Scientist: The target is the excisionase from Brochothrix thermosphacta, or possibly one domain of it. The site spans loops near its N-terminus, a little helix surface and neighbouring strands. The binder is a 93-residue helical minibinder.

Target: MPKPVEIDLNKIGTNPELTDVIYGNKEVICKAFSMNKSTLTQWLAEMRSNPKFESGVLNVTHKVVLIHIETFEKFCVWKSQNRYKQTRG

Starting binder: SSAKLRAKIAELKAIYRQMRDALKAGLDGYSPEEKAKAKRLLKYIKIDMDTLDIVAEALDELDEMEGTAGQRAALSAMLERMMNNAQGFIKNQ

Predicted structure:
Amino acid sequence: MPKPVEIDLNKIGTNPELTDVIYGNKEVICKAFSMNKSTLTQWLAEMRSNPKFESGVLNVTHKVVLIHIETFEKFCVWKSQNRYKQTRG
Amino acid sequence: SSAKLRAKIAELKAIYRQMRDALKAGLDGYSPEEKAKAKRLLKYIKIDMDTLDIVAEALDELDEMEGTAGQRAALSAMLERMMNNAQGFIKNQ
Repeated sequence: MPKPVEIDLNKIGTNPELTDVIYGNKEVICKAFSMNKSTLTQWLAEMRSNPKFESGVLNVTHKVVLIHIETFEKFCVWKSQNRYKQTRG
Repeated sequence: SSAKLRAKIAELKAIYRQMRDALKAGLDGYSPEEKAKAKRLLKYIKIDMDTLDIVAEALDELDEMEGTAGQRAALSAMLERMMNNAQGFIKNQ
């Protein structure tokens, strides 16, 4: 059925079931979250070791890592809360 | 096998090209608010298409490896999520 598609612009940013980008590589994440690669690499290792967040890091090959952005956002919130917990002692 | 994953990548890239072409064709006729939304989606279409190129390259590497069923399943699930999300921006035909 070779006809042009029509885009529903009203769904952009207003439909909670839709996101603009749902996965990204390290470069995408660093740019979006304003963080350096060494910090991101450390955080991804932490995510991979935590069953709650490990599914958000797709180690496709040793060179190709894709990150589920929603899970990474949740990890950032979780880590912020645990930083206060860790510094309380 | 990679044949099914490559077919999904090609299908999704074709959908993204159709979406990109539709957005560009309508751009001059959009209101300022609609134009901002269109430009935002165009930017994210490019990010996703670049991601698909990275995945296609990774499939070449996976084809040379053994024990890759887990990675292939994760990629299949990722591609299905991306496809469903992209199609969600398209009005019913």

Colleague: The structures and binding outcomes here are all computed estimates, and none has been measured. Each mutant is compared with the baseline, the best binder so far.

Scientist: Would Y44R, L75W and N85R together tighten or loosen the grip on the target?

Colleague: Loosen it greatly, the predictions say. In binder helix 2, Arg44 keeps tyrosine's contact with target Val21 but loses Asp20. In helix 3, Trp75 adds target Leu58 to Val60, and Arg85 gains a salt bridge with target Asp20. Packing disappears elsewhere, though, and no single edit can be blamed.

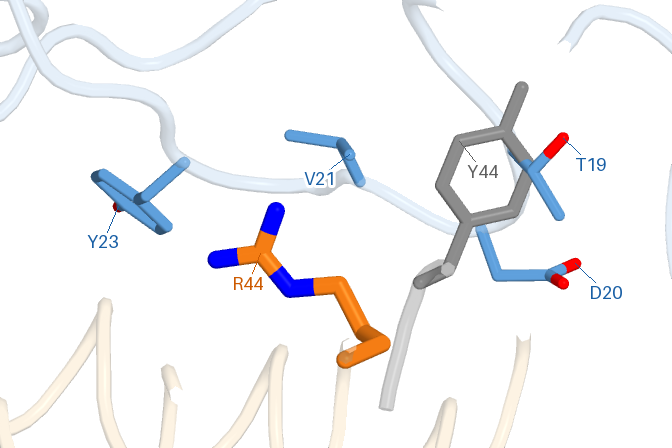
Y44R beside target Thr19, Asp20, Val21 and Tyr23, with the old side chain gray, the new one orange and target residues blue. The close-ups each come from a single predicted structure, whose polar contacts are dashed; the description keeps to bonds found in a majority of the models.

Scientist: Verdict on I54Y, Q71I and N85G?

Colleague: Strongly detrimental, as modelled. Binder Tyr54, in helix 2, reaches beyond target Val64 to Asn25, Leu66 and the Lys63 backbone. Ile71, in helix 3, stays against target Val60. Gly85 gives up target Ile22 and may weaken its own helix, but the effects can't be separated.

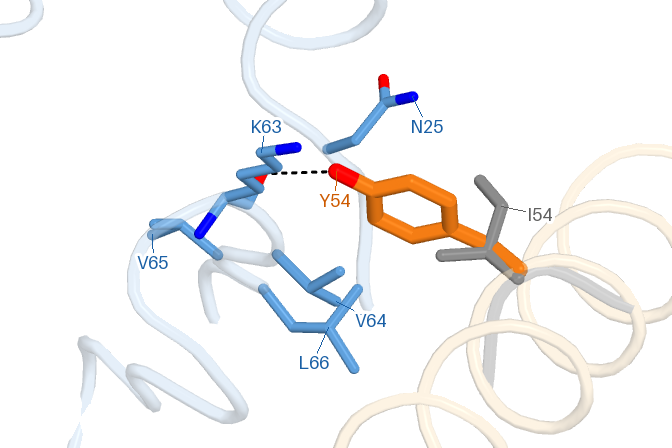
I54Y with target Asn25, Lys63, Val64 and Leu66.

Scientist: Is E61W something I'd regret ordering, binding-wise?

Colleague: Probably; predicted binding gets worse. Binder Glu61, in helix 2, rests on target Thr61 and hydrogen-bonds to it. Tryptophan keeps only the packing, and binder Ala58 loses target Val64. A bulky ring may fit this polar spot poorly.

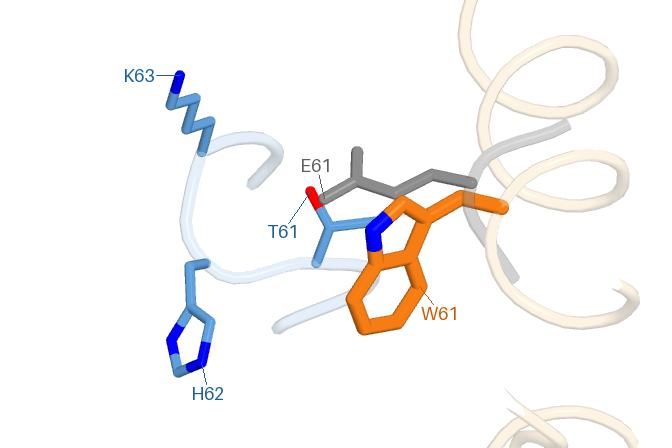
E61W near target Thr61, His62 and Lys63.

Scientist: Does M19Q render the binder less effective at binding the target?

Colleague: Yes, it is expected to be less effective. Both side chains reach from binder helix 1 to target Ile7, but a polar amide is presumably a poorer partner for isoleucine than nonpolar methionine.

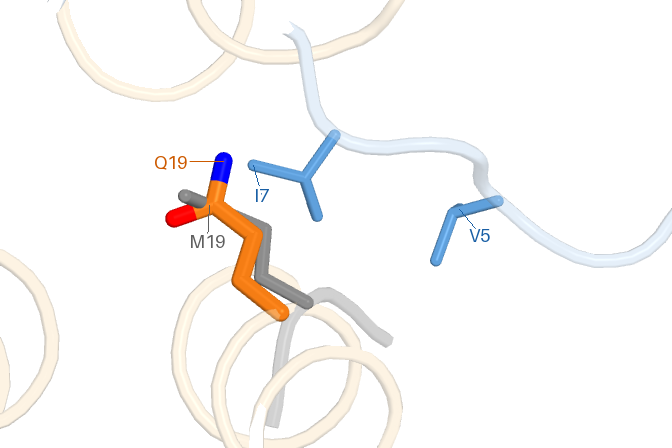
M19Q alongside target Val5 and Ile7.

Scientist: Would E80Q tighten or loosen the grip?

Colleague: Loosen it, by prediction. Neither residue at this helix 3 position touches the target steadily. The edit removes a negative charge, but the contacts don't explain the result.

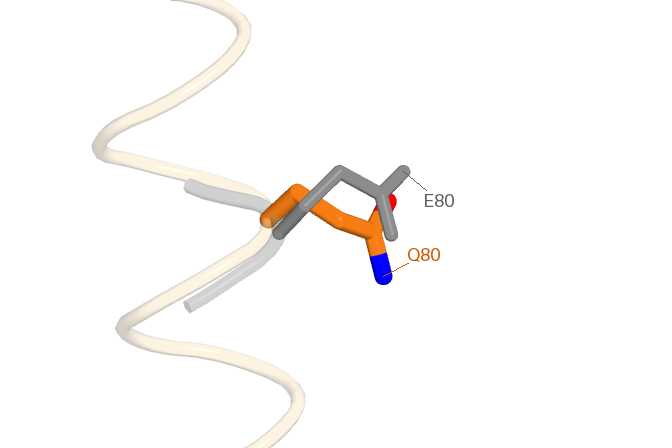
E80Q, with no target residue near enough to draw.

Scientist: Verdict on Y44S, A74G and F89I?

Colleague: Predicted to be beneficial, so this mutant becomes the baseline. Binder Ser44 trades packing on target Asp20 and Val21 for a hydrogen bond to the Thr19 backbone, and binder Arg40 now engages Thr19 too. In helix 3, Gly74 all but leaves target Leu58, while Ile89 moves from target Lys11 and Ile12 to Asp20, keeping the backbone bond with Asp8. Smaller side chains may let the loop settle better, though the credit belongs to the set.

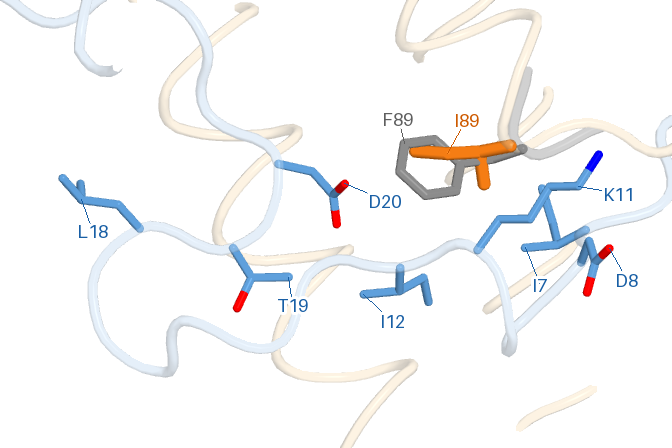
F89I among target Asp8, Lys11, Ile12 and Asp20.

Scientist: Would I regret ordering A58I on that new baseline?

Colleague: Probably; computed binding falls. Binder Ala58, in helix 2, only grazes target Val60, Thr61 and Val64, whereas isoleucine packs against them. Yet binder Arg40 loses target Pro16 and Thr19. Extra bulk here may displace the helix farther along.

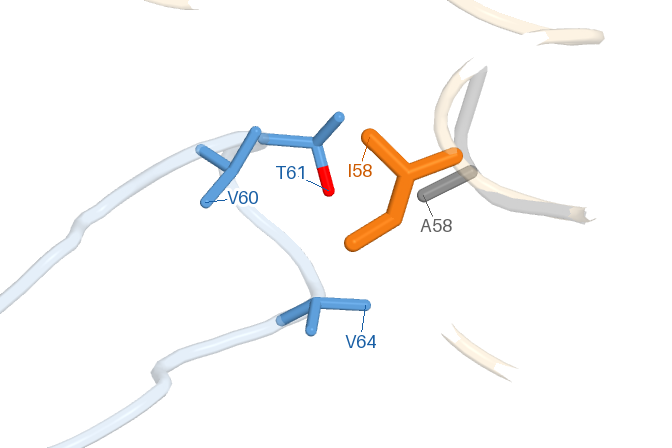
A58I facing target Val60, Thr61 and Val64.

Scientist: Does K37Q make the binder less effective?

Colleague: No; about equally effective in the predictions, and the baseline stays. Binder Lys37, in helix 2, lies against target Leu9, while glutamine merely brushes Leu9 and Ile12. That packing seems to contribute little.

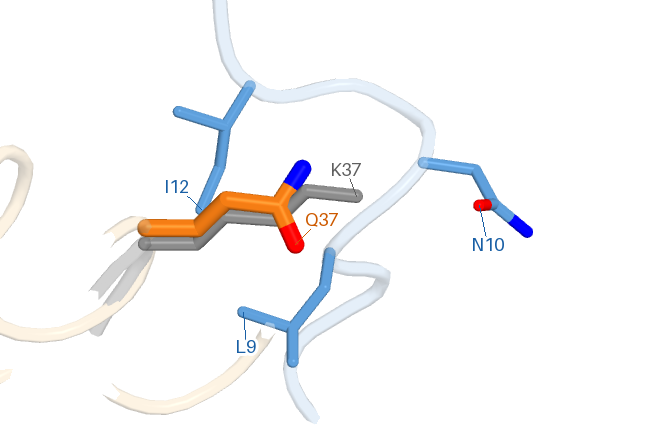
K37Q near target Leu9, Asn10 and Ile12.

Scientist: Would A38P, L62F and Q71N tighten or loosen the grip?

Colleague: The expectation is that they loosen it. In binder helix 2, Pro38 comes closer to target Leu9, and Phe62 keeps target Val60 but loses Thr61. Asn71 swaps packing on target Val60 for backbone hydrogen bonds with Asn59 and Val60. Binder Glu34 and Lys37 stop packing on Leu9. Proline could distort the helix, but it isn't tested alone.

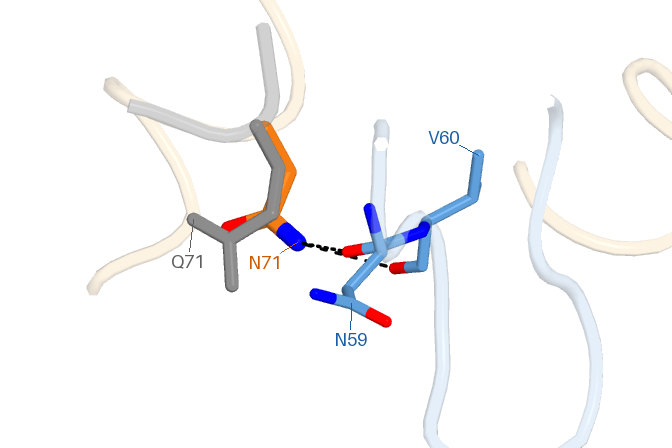
Q71N next to target Asn59 and Val60.

Scientist: Verdict on D48N?

Colleague: Beneficial, as computed, and it joins the baseline. Binder Asp48, in helix 2, hardly touches the target loop from Asp20 to Tyr23. Asparagine hydrogen-bonds to the Asp20 backbone, and binder Asn85 and Arg81 gain hydrogen bonds to target Asp20 and His68, respectively. The amide can donate a bond that aspartate cannot, and probably relieves repulsion from Asp20 as well.

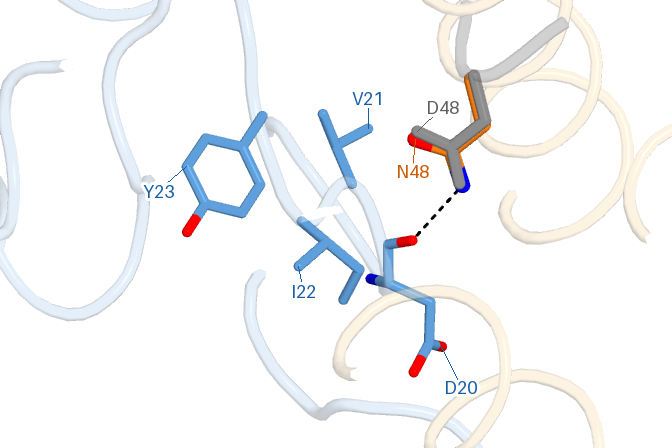
D48N beside target Asp20, Val21, Ile22 and Tyr23.

Scientist: Is S44G an order I'd regret?

Colleague: No, it improves predicted binding and is carried forward. Binder Ser44 bonds to the target Thr19 backbone and packs on Asp20, whereas glycine only skims Thr19 and Val21. The hydrogen bonds of binder Arg40 to Thr19 and Arg81 to His68 go too. Lost contacts don't explain a gain, but room for the target loop may matter more here.

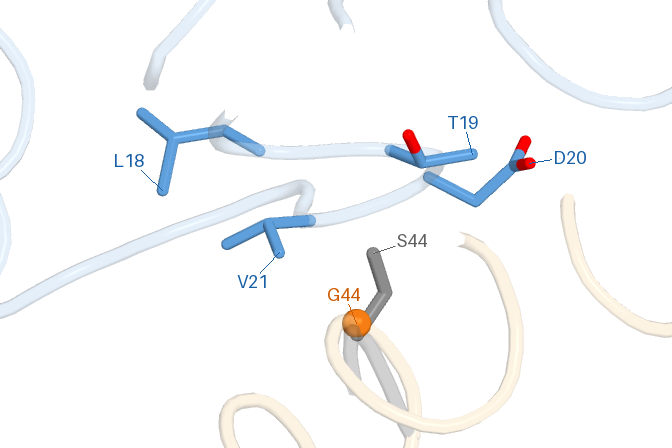
S44G with target Leu18, Thr19, Asp20 and Val21.

Scientist: Does E34Y render the binder less effective?

Colleague: Yes, less effective, as modelled. In binder helix 2, tyrosine keeps glutamate's contact with target Leu9 and adds a hydrogen bond to Asn10. But binder Lys37 loses Asn10 and Ile12, and Arg40 loses target Pro16. Replacing the glutamate may unsettle these neighbours.

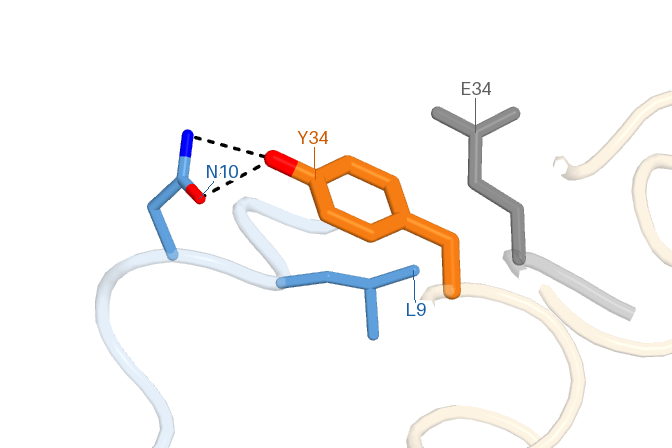
E34Y against target Leu9 and Asn10.

Scientist: Would I15A, E61K and N85D tighten or loosen the grip?

Colleague: Loosen it sharply, by prediction. Binder position 15, in helix 1, has no steady target contact either way, and Lys61 nearly lets go of target Thr61. Asp85 shifts from target Ile22 to Val21 and loses the hydrogen bond to Asp20. Repulsion between the aspartates is plausible, although the other edits may contribute.

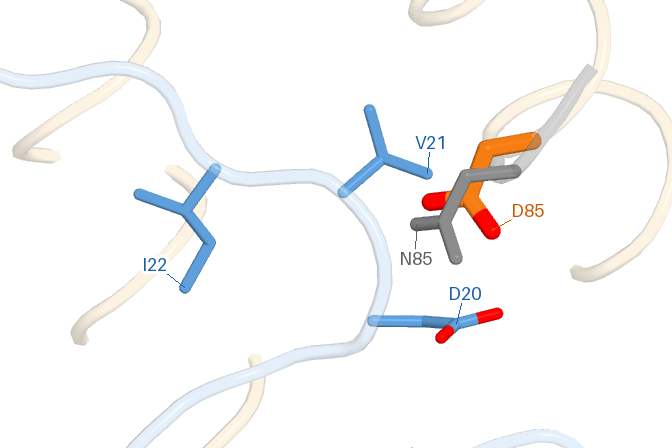
N85D near target Asp20, Val21 and Ile22.

Scientist: Verdict on R40K, G44Y and I89F?

Colleague: Detrimental, according to the calculations. In binder helix 2, Lys40 abandons target Pro16 and Thr19, while Tyr44 presses on target Leu18, Thr19 and Ile22. Phe89 leaves target Asp20 for Ile7 and Ile12, losing the backbone bond with Asp8. The binder shifts on the target, perhaps to accommodate the rings.

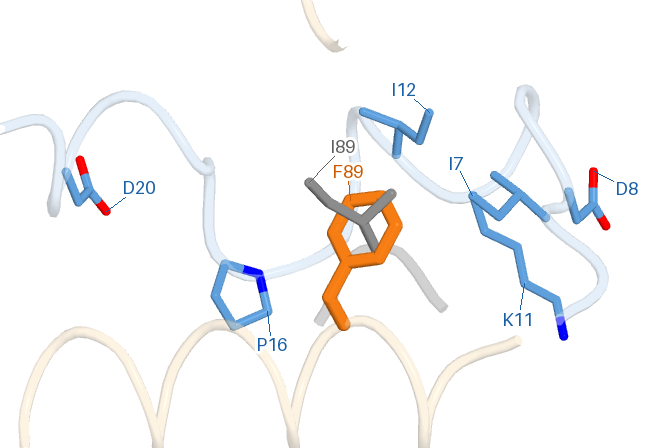
I89F among target Ile7, Asp8, Ile12 and Asp20.

Scientist: Would I regret ordering R40K and G44Y with R81K?

Colleague: Very likely; predicted binding gets much worse. Binder Lys40 again has no steady partner, and Tyr44 packs on target Ile22. In helix 3, Arg81 hydrogen-bonds to target Tyr23 and lies against it and His68, whereas lysine contacts only Val21. Arginine's flat guanidinium may suit those rings better, but R81K isn't isolated.

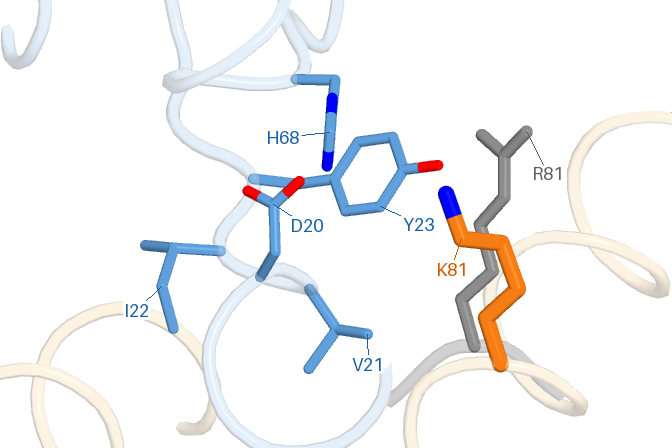
R81K with target Val21, Tyr23 and His68.

Scientist: Does L41A leave the binder less effective?

Colleague: No; the estimate is about the same, so the baseline keeps leucine. In binder helix 2, Leu41 touches target Asp20, while alanine touches Ile12. Binder Arg40 gains hydrogen bonds to target Thr19 and the Gly13 backbone, which may offset the smaller side chain.

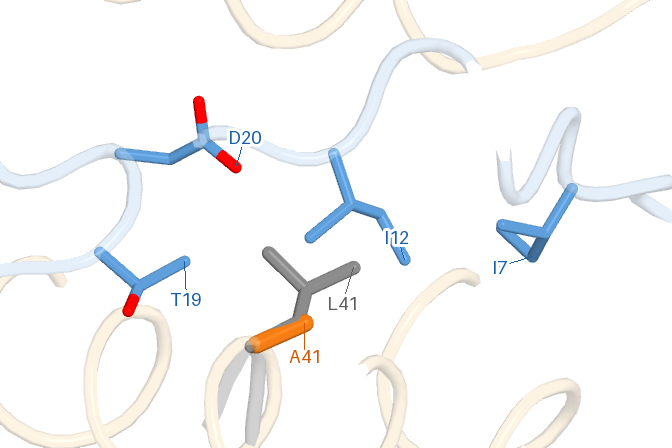
L41A near target Ile12, Thr19 and Asp20.

Scientist: Would E34L tighten or loosen the grip?

Colleague: It is predicted to loosen it. Binder Leu34 still packs on target Leu9, but the binder repositions. As with tyrosine, binder Lys37 loses target Asn10 and Ile12, and Arg40 loses Pro16. Glutamate may help hold Lys37 in place from one helical turn away.

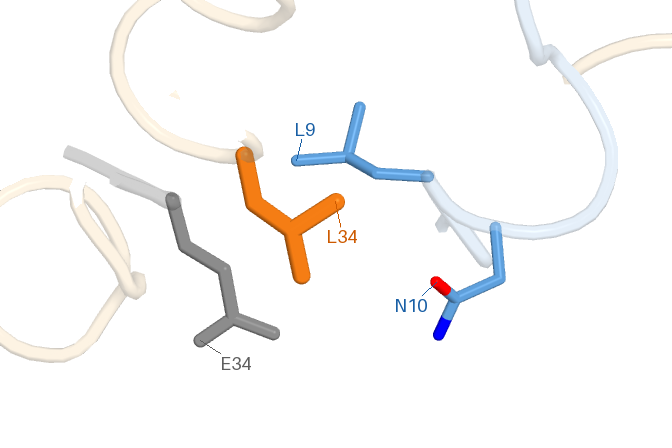
E34L beside target Leu9 and Asn10.

Scientist: Which design comes out best overall?

Colleague: The one carrying Y44G, D48N, A74G and F89I relative to the start. Its predicted binding is far better, and its modelled interface is confident.

Final binder: SSAKLRAKIAELKAIYRQMRDALKAGLDGYSPEEKAKAKRLLKGIKINMDTLDIVAEALDELDEMEGTAGQRAGLSAMLERMMNNAQGIIKNQ

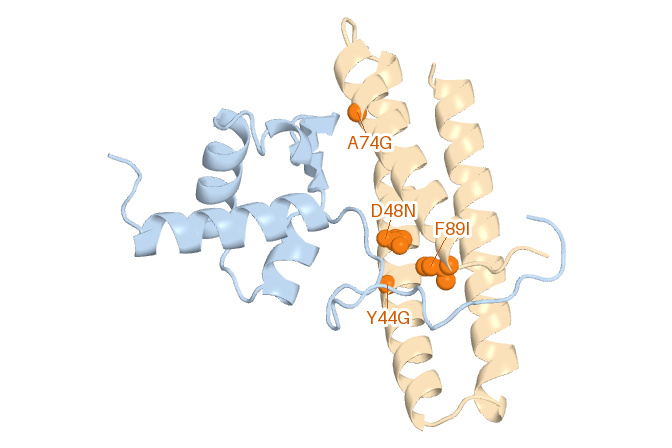
The final complex, with the target pale blue, the binder pale orange and side chains that differ from the start as orange spheres.

Scientist: So what does this target want from a binder?

Colleague: The predictions favor nonpolar cover for its hydrophobic residues. Binder Met19 and Leu23 meet target Ile7, binder Ile47 meets Val21 and Val28, and binder Ile54, Leu62, Leu75 and Met78 cover the strands at Val64, Val60, Leu58 and Leu66. Backbone bonds from binder Ile89 and Lys91 hold target Asp8 and Glu6.

Around target Asp20, they favor room and neutral hydrogen-bond donors: glycine at binder position 44, asparagine at 48 and, less certainly, asparagine at 85. Binder Arg40 against target Pro16 and Thr19, and Arg81 against Tyr23, also look worth keeping, though they change only alongside other edits. Positions 37 and 41 tolerate the substitutions tried.

They disfavor an acid at binder position 48, a polar amide at 19, extra bulk at 44, 58 or 61, and replacing Glu34 with leucine or tyrosine. Even E80Q, away from the interface, lowers predicted binding. An added contact is no guarantee of improvement, so judge each edit by how the whole binder sits against the target.